# Tuning a minibinder against a luciferase-like domain protein

The starting design was a 90-residue minibinder that laid one helix across its target, a luciferase-like domain-containing protein from Actinomycetes. The structures and binding outcomes described here are all predictions, with no experimental measurements behind them.

Target sequence: MTNLPFRFGVSLFNVGSRSAWRARVREVESLGYDVLQVADHLGLAAPFPALVAAADVTSMRLGTFVLNAGILSPTYLARDVADVHRLTDGRLELGLGAGYVPAEFEAVGVPFGTPGERLRKLESTLAATRALLAAEDDSPVPPIMLGGAGDRMLRLAAREADIFSFSIAAGMTAGLAPEDALARRVTLLREAAGDRFGSIELNLFIAAVGDSVDKLDLKIIRDASGLGDEQLTQLPGVLVGSPREIADQLVRYREEFGISYISVLEPHMAAFAAVIKQLR

Starting binder sequence: MRIFRYKTESVYLYKIGENVYVMIVYNKKTGEYKKYIARIYLKENGFDSEIIRELPVNLQEIYFLFYVASEFNGVFDDDDDDSYVEVYIN

Predicted complex (target, then binder):
């Protein structure tokens, strides 16, 4: 399997005014990003309106990163996906997840459930959405992105995903170093997907980036994970070094794991642009 | 993560030290969050708390904390078995 060229995404959270959003979209493109992504959370930007508005001022691909399938109606999702994909000239990448914010489920009156229950809801929502889109003559299914680190999510992605995003936890397996834990997950995905593996683009979600450890903002990850800074800086989604050092690490990840699609969060947008320049 | 659901609010607790937690309080009527560092003493059907400090609320940071907690808690147990604890309190 030949390595894919790198492409880079950034996940934005806020739209602001129309003019501010358009300026932000142009800024993202000028920094060298290939995909504009929008996260799905209450109180922040609604992804589909933001992506359709962005399509007017950019030729980048446009993605949800990711929609909470736990609270969506498959019927309304399929309608919206079809129109958004059409209105963006086929540039939509549809990211779906099981949901992880209990209050968002509460706000719409659905139970949060167990992790397994939410994963099963994601699977059924995806299947229903695909079926509804396939039933329409002119509604192509956009590329589907799934993400996570758990074995059941990896097996679902092996069957259903066009893009798989390794989460912050992908370097965590008891008894394994972080790189070996990531390798285990790539192997699981490859074996479960069989001949389909070559059709799945691999994404790495970057949760923190900085030129030295003391410049990283690790507080939230530490608070939520219970890990110390030494463990945290070894995670695949935590990038430490000069832009050149980080670029070399990403080249090694592409060579070793086939990871060629890199996404960062908005706070890291400017810092990661220097890495993009090294890789182009 | 531990979840305590009350009639008008939900409380989310993330341990960060011995008896020390990030405490997030969600108001069900307003949709607003509050965030604290607190000393927490867990009980069978609730907890006692001592507020150490109230923190500024940033929605992006709260959602990122939920994301990280979810991913780390689910890495080895993606079936119905997890460390998620939900307690309903009137």
């Amino acid at each position: 399997m030949t390595n894919l060229p790198f492409r880079f995404g950034v996940s934005l959270f806020n739209v602001g005014s129309r003019s501010a959003w358009r300026a932000r979209v142009r800024e993202v493109e000028s920094l060298g990003y290939d995909v504009l992504q929008v996260a799905d959370h209450l109180g922040l930007a609604a992804p589909f309106p933001a992506l359709v508005a962005a399509a007017d001022v950019t030729s980048m691909r446009l993605g949800t990163f990711v929609l909470n399938a736990g609270i969506l109606s498959p019927t309304y999702l399929a309608r919206d996906v079809a129109d958004v994909h059409r209105l963006t000239d086929g540039r939509l990448e549809l990211g779906l997840g099981a949901g992880y914010v209990p209050a968002e489920f509460e706000a719409v009156g659905v139970p949060f459930g167990t992790p397994g229950e939410r994963l099963r809801k994601l699977e059924s929502t995806l299947a229903a959405t695909r079926a509804l889109l396939a039933a329409e003559d002119d509604s192509p299914v956009p590329p589907i992105m799934l993400g996570g680190a758990g074995d059941r999510m990896l097996r679902l992605a092996a069957r259903e995903a066009d893009i798989f995003s390794f989460s912050i936890a992908a370097g965590m397996t008891a008894g394994l170093a972080p790189e070996d834990a990531l390798a285990r997950r790539v192997t699981l995905l490859r074996e479960a997907a069989g001949d389909r593996f070559g059709s799945i683009e691999l994404n790495l979600f970057i949760a923190a980036v900085g030129d030295s450890v003391d410049k990283l903002d690790l507080k939230i990850i530490r608070d939520a994970s219970g890990l110390g800074d030494e463990q945290l800086t070894q995670l695949p989604g935590v990038l430490v070094g000069s832009p050149r050092e980080i670029a070399d690490q990403l080249v090694r990840y592409r060579e070793e794991f086939g990871i060629s699609y890199i996404s960062v969060l908005e706070p890291h947008m400017a810092a990661f642009a220097a890495v993009i320049k090294q890789l182009r | 993560m531990r979840i305590f659901r009350y009639k008008t609010e939900s409380v989310y607790l993330y341990k960060i030290g011995e008896n020390v937690y990030v405490m997030i309080v969600y108001n069900k009527k307003t949709g607003e969050y509050k965030k604290y560092i607190a000393r927490i003493y867990l009980k069978e059907n609730g907890f006692d708390s001592e507020i150490i400090r109230e923190l500024p609320v940033n929605l992006q940071e709260i959602y990122f904390l939920f994301y990280v907690a979810s991913e780390f808690n689910g890495v080895f147990d993606d079936d119905d078995d997890d460390s998620y604890v939900e307690v309903y309190i009137n």

Along the binder's helix, Y63, F64, Y67 and F72 met a largely hydrophobic surface that included target L44, Y100, I168, M172 and I220. The binder's strands lay against target P102, A103 and E106, and its loop residue Y84 touched target F112.

Each trial mutated the parent sequence, meaning the best binder so far, and was compared with it.

## Trial 1: Y84F

Y84F removed the hydroxyl from the loop tyrosine resting on target F112. Computed binding stayed about level, and the parent was kept. Phenylalanine still lay against target F112, suggesting that the ring sufficed for this contact.

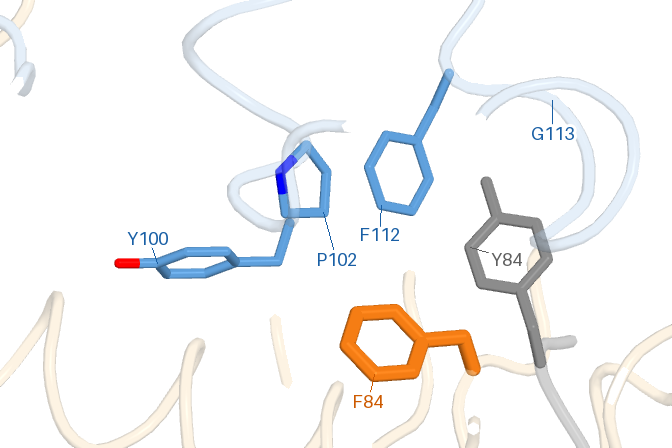
Y84F beside target Y100, P102, F112 and G113, with the old side chain in gray, the new one in orange and target residues in blue. Only one of the repeated predictions is pictured each time, with dashes for its possible hydrogen bonds; the text follows the consensus of the predictions, so the two can differ.

## Trial 2: E61Q and F72L

Both mutations fell in the binder's helix, where E61 touched target I220 and F72 nestled among target I168, A169, M172, S225 and L227. The pair was predicted to bind far worse and was dropped. The binder could not be placed reliably, leaving no contacts to show whether the lost charge, the lost ring or both mattered.

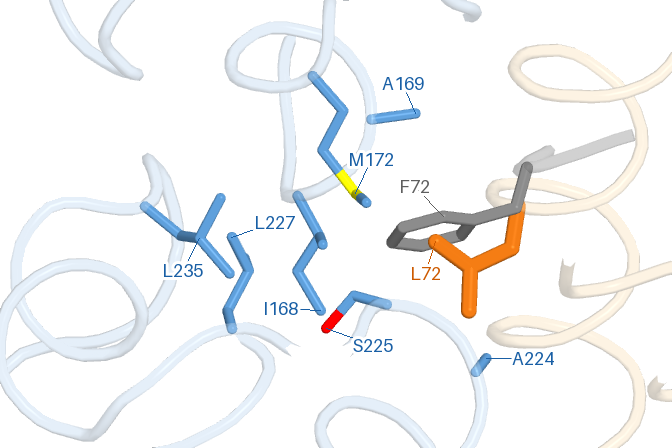
F72L with target I168, A169, M172, A224, S225, L227 and L235.

## Trial 3: Y12F

On the binder's second strand, Y12 lay against target P102 and A103 and hydrogen-bonded to the backbone of A103. Y12F was predicted to weaken binding and was rejected. Phenylalanine kept only the contact with target P102. The hydroxyl had probably anchored this strand, since a bare ring cannot donate that hydrogen bond.

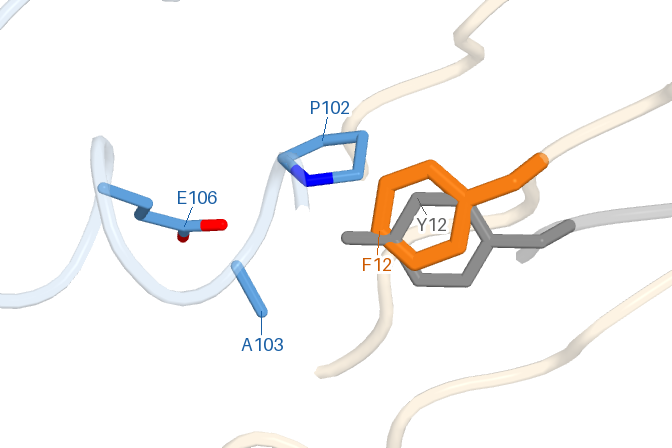
Y12F with target P102, A103 and E106.

## Trial 4: Y12H and D80E

Histidine replaced the same tyrosine beside target P102 and A103, while D80E lengthened a binder loop residue with no stable target contact. Computed binding fell sharply, so the parent stayed. No dependable pose emerged. Histidine may be too short to reach the target backbone as tyrosine did, though D80E could also have contributed.

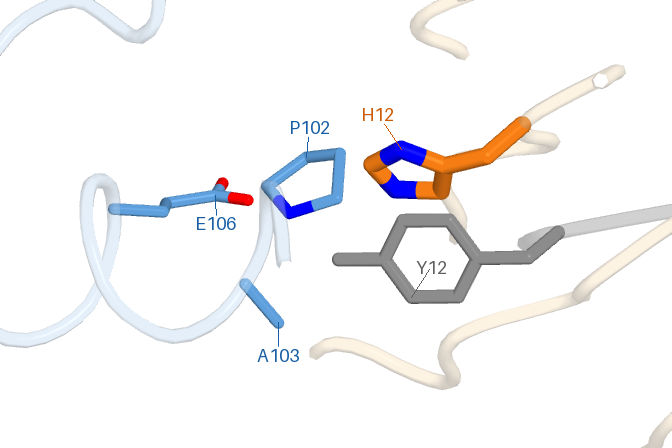
Y12H with target P102, A103 and E106.

## Trial 5: F72I

F72I put a branched aliphatic side chain where the ring had met target I168, A169, M172, S225 and L227. Predicted binding was essentially unchanged, and the mutation was not adopted. Isoleucine touched target M172, A224 and S225, apparently enough without a ring. This cast doubt on blaming trial 2 on the lost ring alone, although leucine and isoleucine differ in shape.

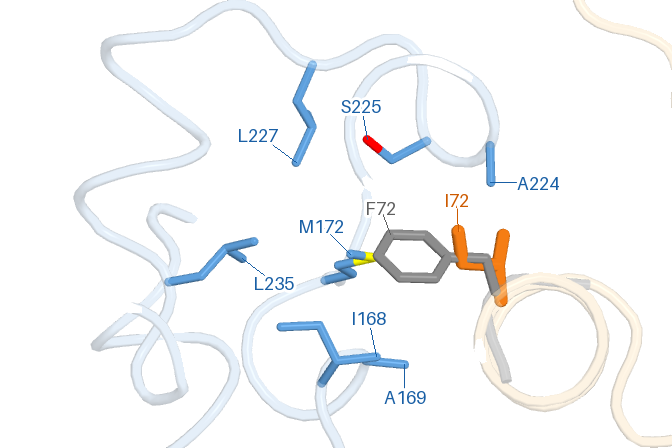
F72I with target I168, A169, M172, A224, S225, L227 and L235.

## Trial 6: K28D and E71G

Binder K28, in a loop, formed a salt bridge with target E106, while helix residue E71 hydrogen-bonded to target S167 and touched I168. With K28D and E71G the modelled interaction got weaker, and both were discarded.

Aspartate put a negative charge near target E106, and glycine only grazed target A169. Repulsion, the lost hydrogen bond and glycine's poor helix propensity could each have hurt, despite a new salt bridge between binder D78 and target R152.

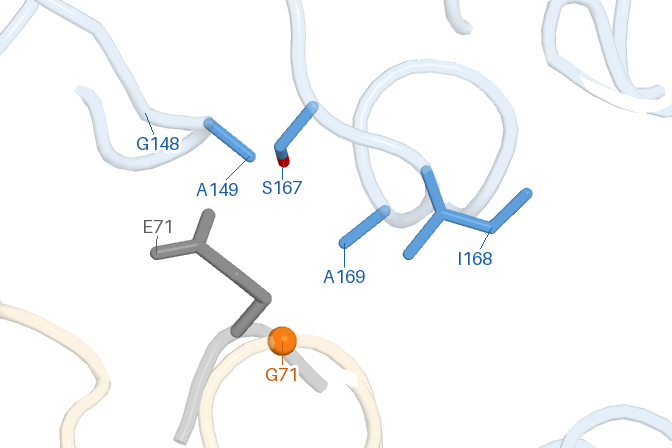
E71G with target G148, A149, S167, I168 and A169.

## Trial 7: D82G

D82G removed a binder loop side chain that just brushed target T114 and P115. It made little difference to computed binding, so the parent remained. Glycine had no lasting target contact, suggesting that the aspartate had contributed little.

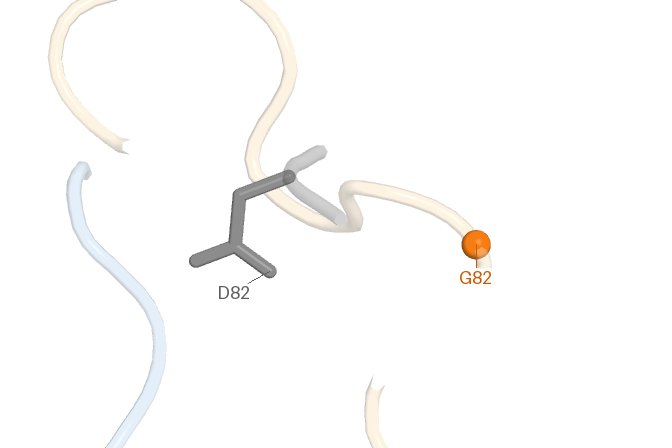
D82G, with the old binder overlaid on the new pose and no target residue near enough to draw.

## Trial 8: Y12L and F72K

These mutations replaced two binder aromatics, Y12 beside target P102 and A103, and F72 in the patch around target M172. They were predicted to impair binding and were not kept.

Leucine lost steady contact with the target, and binder S10 lost its hydrogen bond to target E106. Lysine still touched target M172 and S225 and hydrogen-bonded to the S225 backbone. Losing Y12 was a plausible cause given trial 3, but the lysine's effect was not isolated.

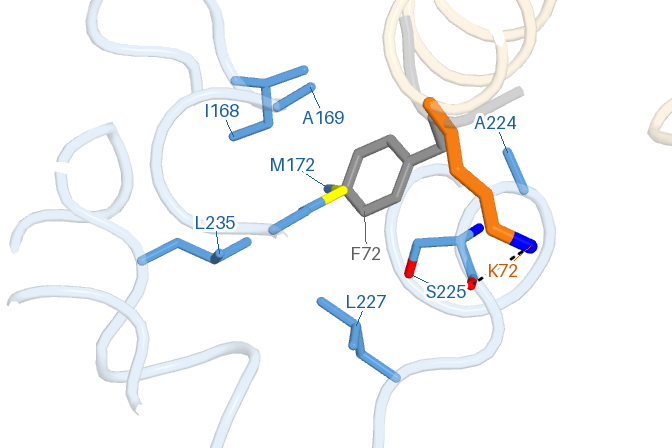
F72K with target I168, A169, M172, A224, S225, L227 and L235.

## Trial 9: Y67F

Y67, midway along the binder's helix, contacted target Y100, S167, I168 and F205 and hydrogen-bonded to the I168 backbone. Computed binding went down with Y67F, and tyrosine was retained. Phenylalanine still met target Y100 and F205 but no longer S167 or I168. The hydroxyl probably satisfied a polar backbone group within otherwise greasy surroundings.

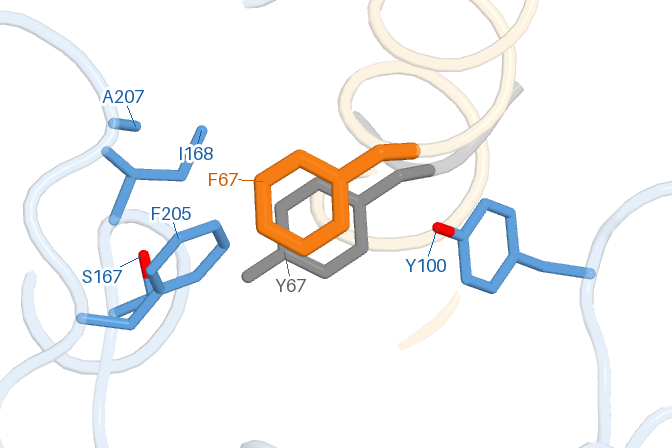
Y67F with target Y100, S167, I168, F205 and A207.

## Trial 10: Y33W and D80Y

Y33W enlarged a binder strand residue touching target A103, and D80Y placed a ring at a loop position with no stable contact. The variant was predicted to bind about as well as the parent, which stayed. Tryptophan still touched target A103 and the new tyrosine found no steady partner, so the added bulk seemed to offer nothing.

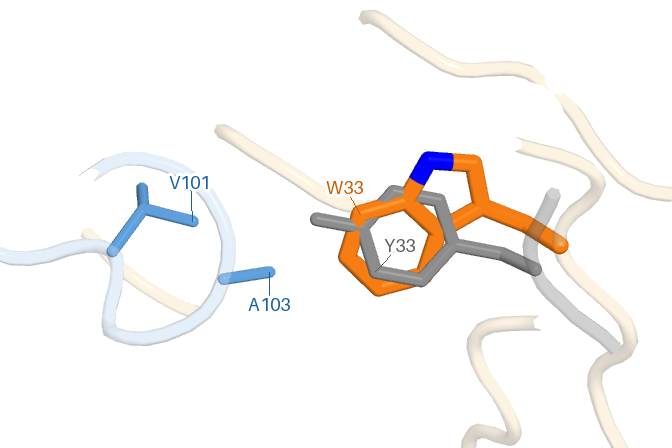
Y33W with target V101 and A103.

## Trial 11: E61F and Y84W

E61F made the helix residue beside target I220 aromatic, while Y84W enlarged the ring on target F112. The modelled interaction became much weaker, and the pair was rejected. The pose was too uncertain for contacts to explain why. As in trial 2, losing binder E61 coincided with losing a reliable pose, but again a second mutation clouded the cause.

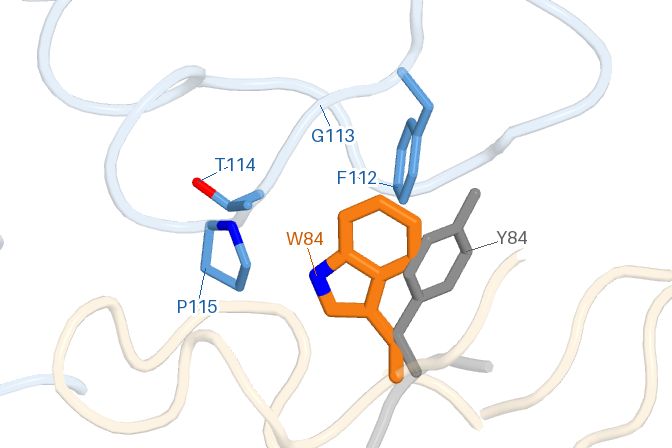
Y84W with target F112, G113, T114 and P115.

## Trial 12: K15R

K15R kept the positive charge at a binder strand position without a steady target contact. The variant was predicted to bind worse and was set aside. Arginine came only marginally into contact with target D223, and binder E71 stopped touching target I168. These small shifts did not clearly explain the result.

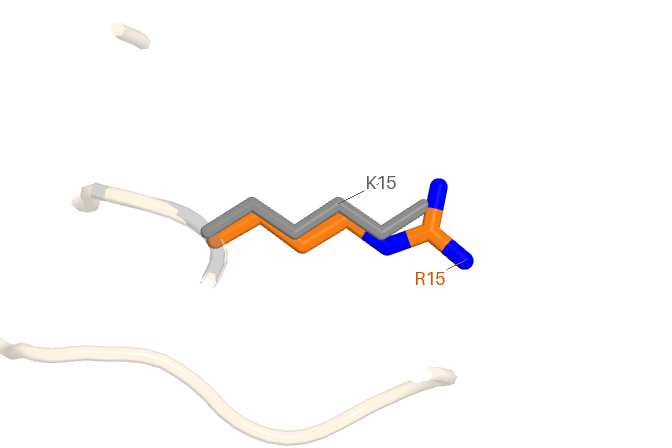
K15R, with no target residue near enough to draw.

## Trial 13: Y33E and D78S

Y33E swapped the ring on target A103 for an acid, and D78S neutralized a binder loop residue with no consistent contact. Together they were predicted to weaken binding greatly, leaving the parent in place.

Glutamate made no stable contact, and serine only skimmed target P115 and R152. Binder S10 and Y12 lost their hydrogen bonds to target E106 and A103, respectively. A ring at position 33, tyrosine or tryptophan, may help seat the strands, though D78S could share responsibility.

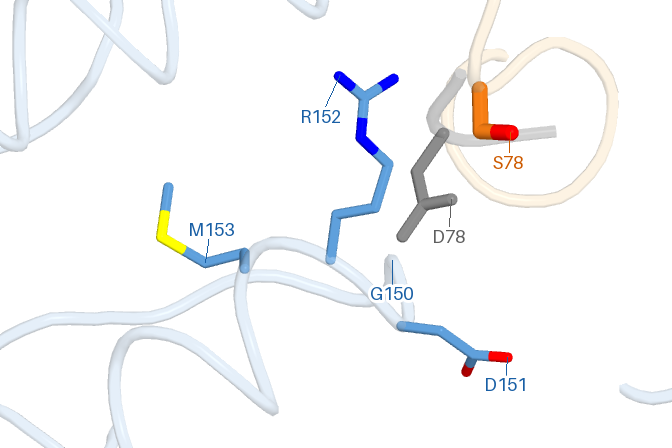
D78S with target G150, D151, R152 and M153.

## Trial 14: F76L

F76L shrank a residue late in the binder's helix that leaned on target M172. Computed binding went up, and this variant became the parent sequence. Leucine had no steady target contact, and binder F72 no longer touched target A169, so these contacts did not explain the gain. The smaller side chain may have let the neighboring loop settle differently.

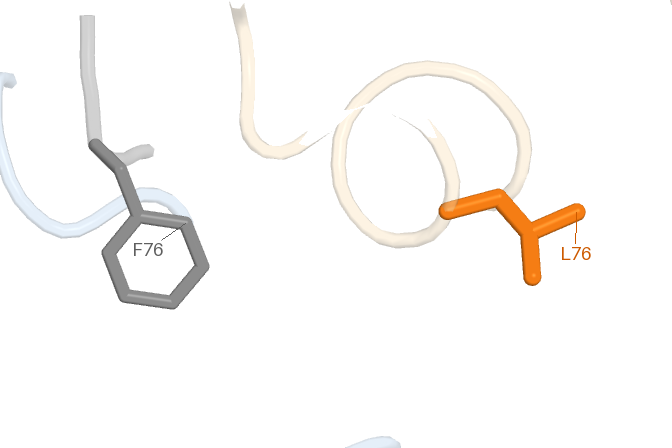
F76L, with the old binder overlaid on the new pose and no target residue near enough to draw.

## Trial 15: S70V and Y84S

In the F76L parent, binder S70 touched target Y100, while Y84 lay along target F112, G113, T114 and P115 and hydrogen-bonded to the G113 backbone. Adding S70V and Y84S was predicted to impair binding severely, so neither was carried forward.

Valine still touched target Y100, but serine at position 84 lost steady contact, and binder I3 came away from target F112. Removing the ring was the likelier cause, although valine's branched shape can also strain a helix.

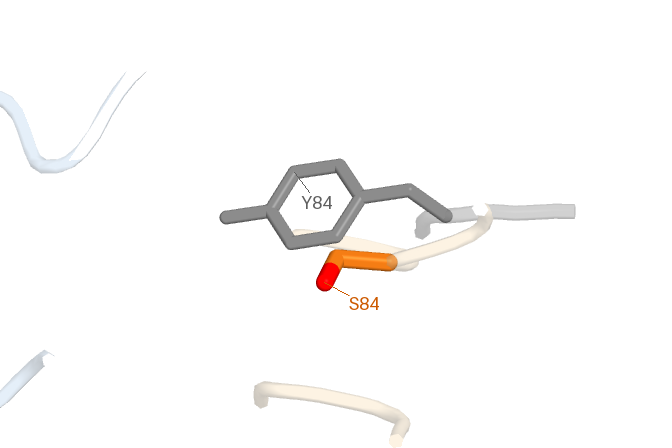
Y84S, with the old binder overlaid on the new pose and no target residue near enough to draw.

## Trial 16: R5H and P56K

R5, on the binder's first strand, formed a salt bridge with target E106, whereas loop residue P56 had no stable contact. With R5H and P56K the modelled interaction got stronger, and both joined the parent sequence.

Histidine lay against target E106 and hydrogen-bonded to it, while binder K28 lost its salt bridge to that glutamate. The new lysine only brushed target K219. A snug hydrogen bond may suit this site, or replacing proline may have relaxed the loop, but neither mutation was tested alone.

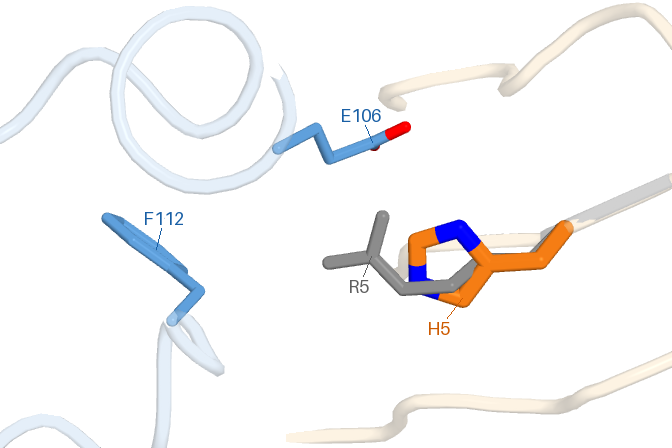
R5H with target E106 and F112.

## The final design

The best design carried R5H, P56K and F76L. It was predicted to bind far better than the start, with a confidently modelled interface.

Final binder sequence: MRIFHYKTESVYLYKIGENVYVMIVYNKKTGEYKKYIARIYLKENGFDSEIIRELKVNLQEIYFLFYVASEFNGVLDDDDDDSYVEVYIN

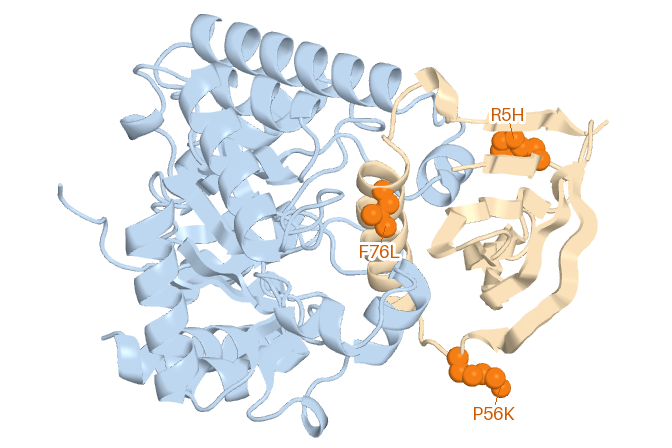
The whole final complex, with the target in pale blue, the binder in pale orange and side chains that differ from the start as orange spheres.

## What this target wants

The predictions favored a binder helix rich in aromatics, with Y63 against target H41 and L44, F64 against target I220 and I221, and F66 against target Y100 and P102, though these three were never varied. The clearest preferences were for tyrosine at binder positions 12 and 67, whose hydroxyls reached the target backbone at A103 and I168.

Binder position 72 accepted phenylalanine or isoleucine beside target M172, and leucine was preferred to phenylalanine at 76. Paired mutations suggested, less firmly, keeping a ring at 33, tyrosine or phenylalanine at 84, and glutamate at 61 and 71. Target E106 was best served by hydrogen-bond donors, namely binder H5, S10 and Y12.

The predictions argued against removing the hydroxyls at binder positions 12 and 67, against arginine at 15 and, tentatively, against acids at 28 and 33. Simply adding larger rings at 33 and 80 brought no computed benefit.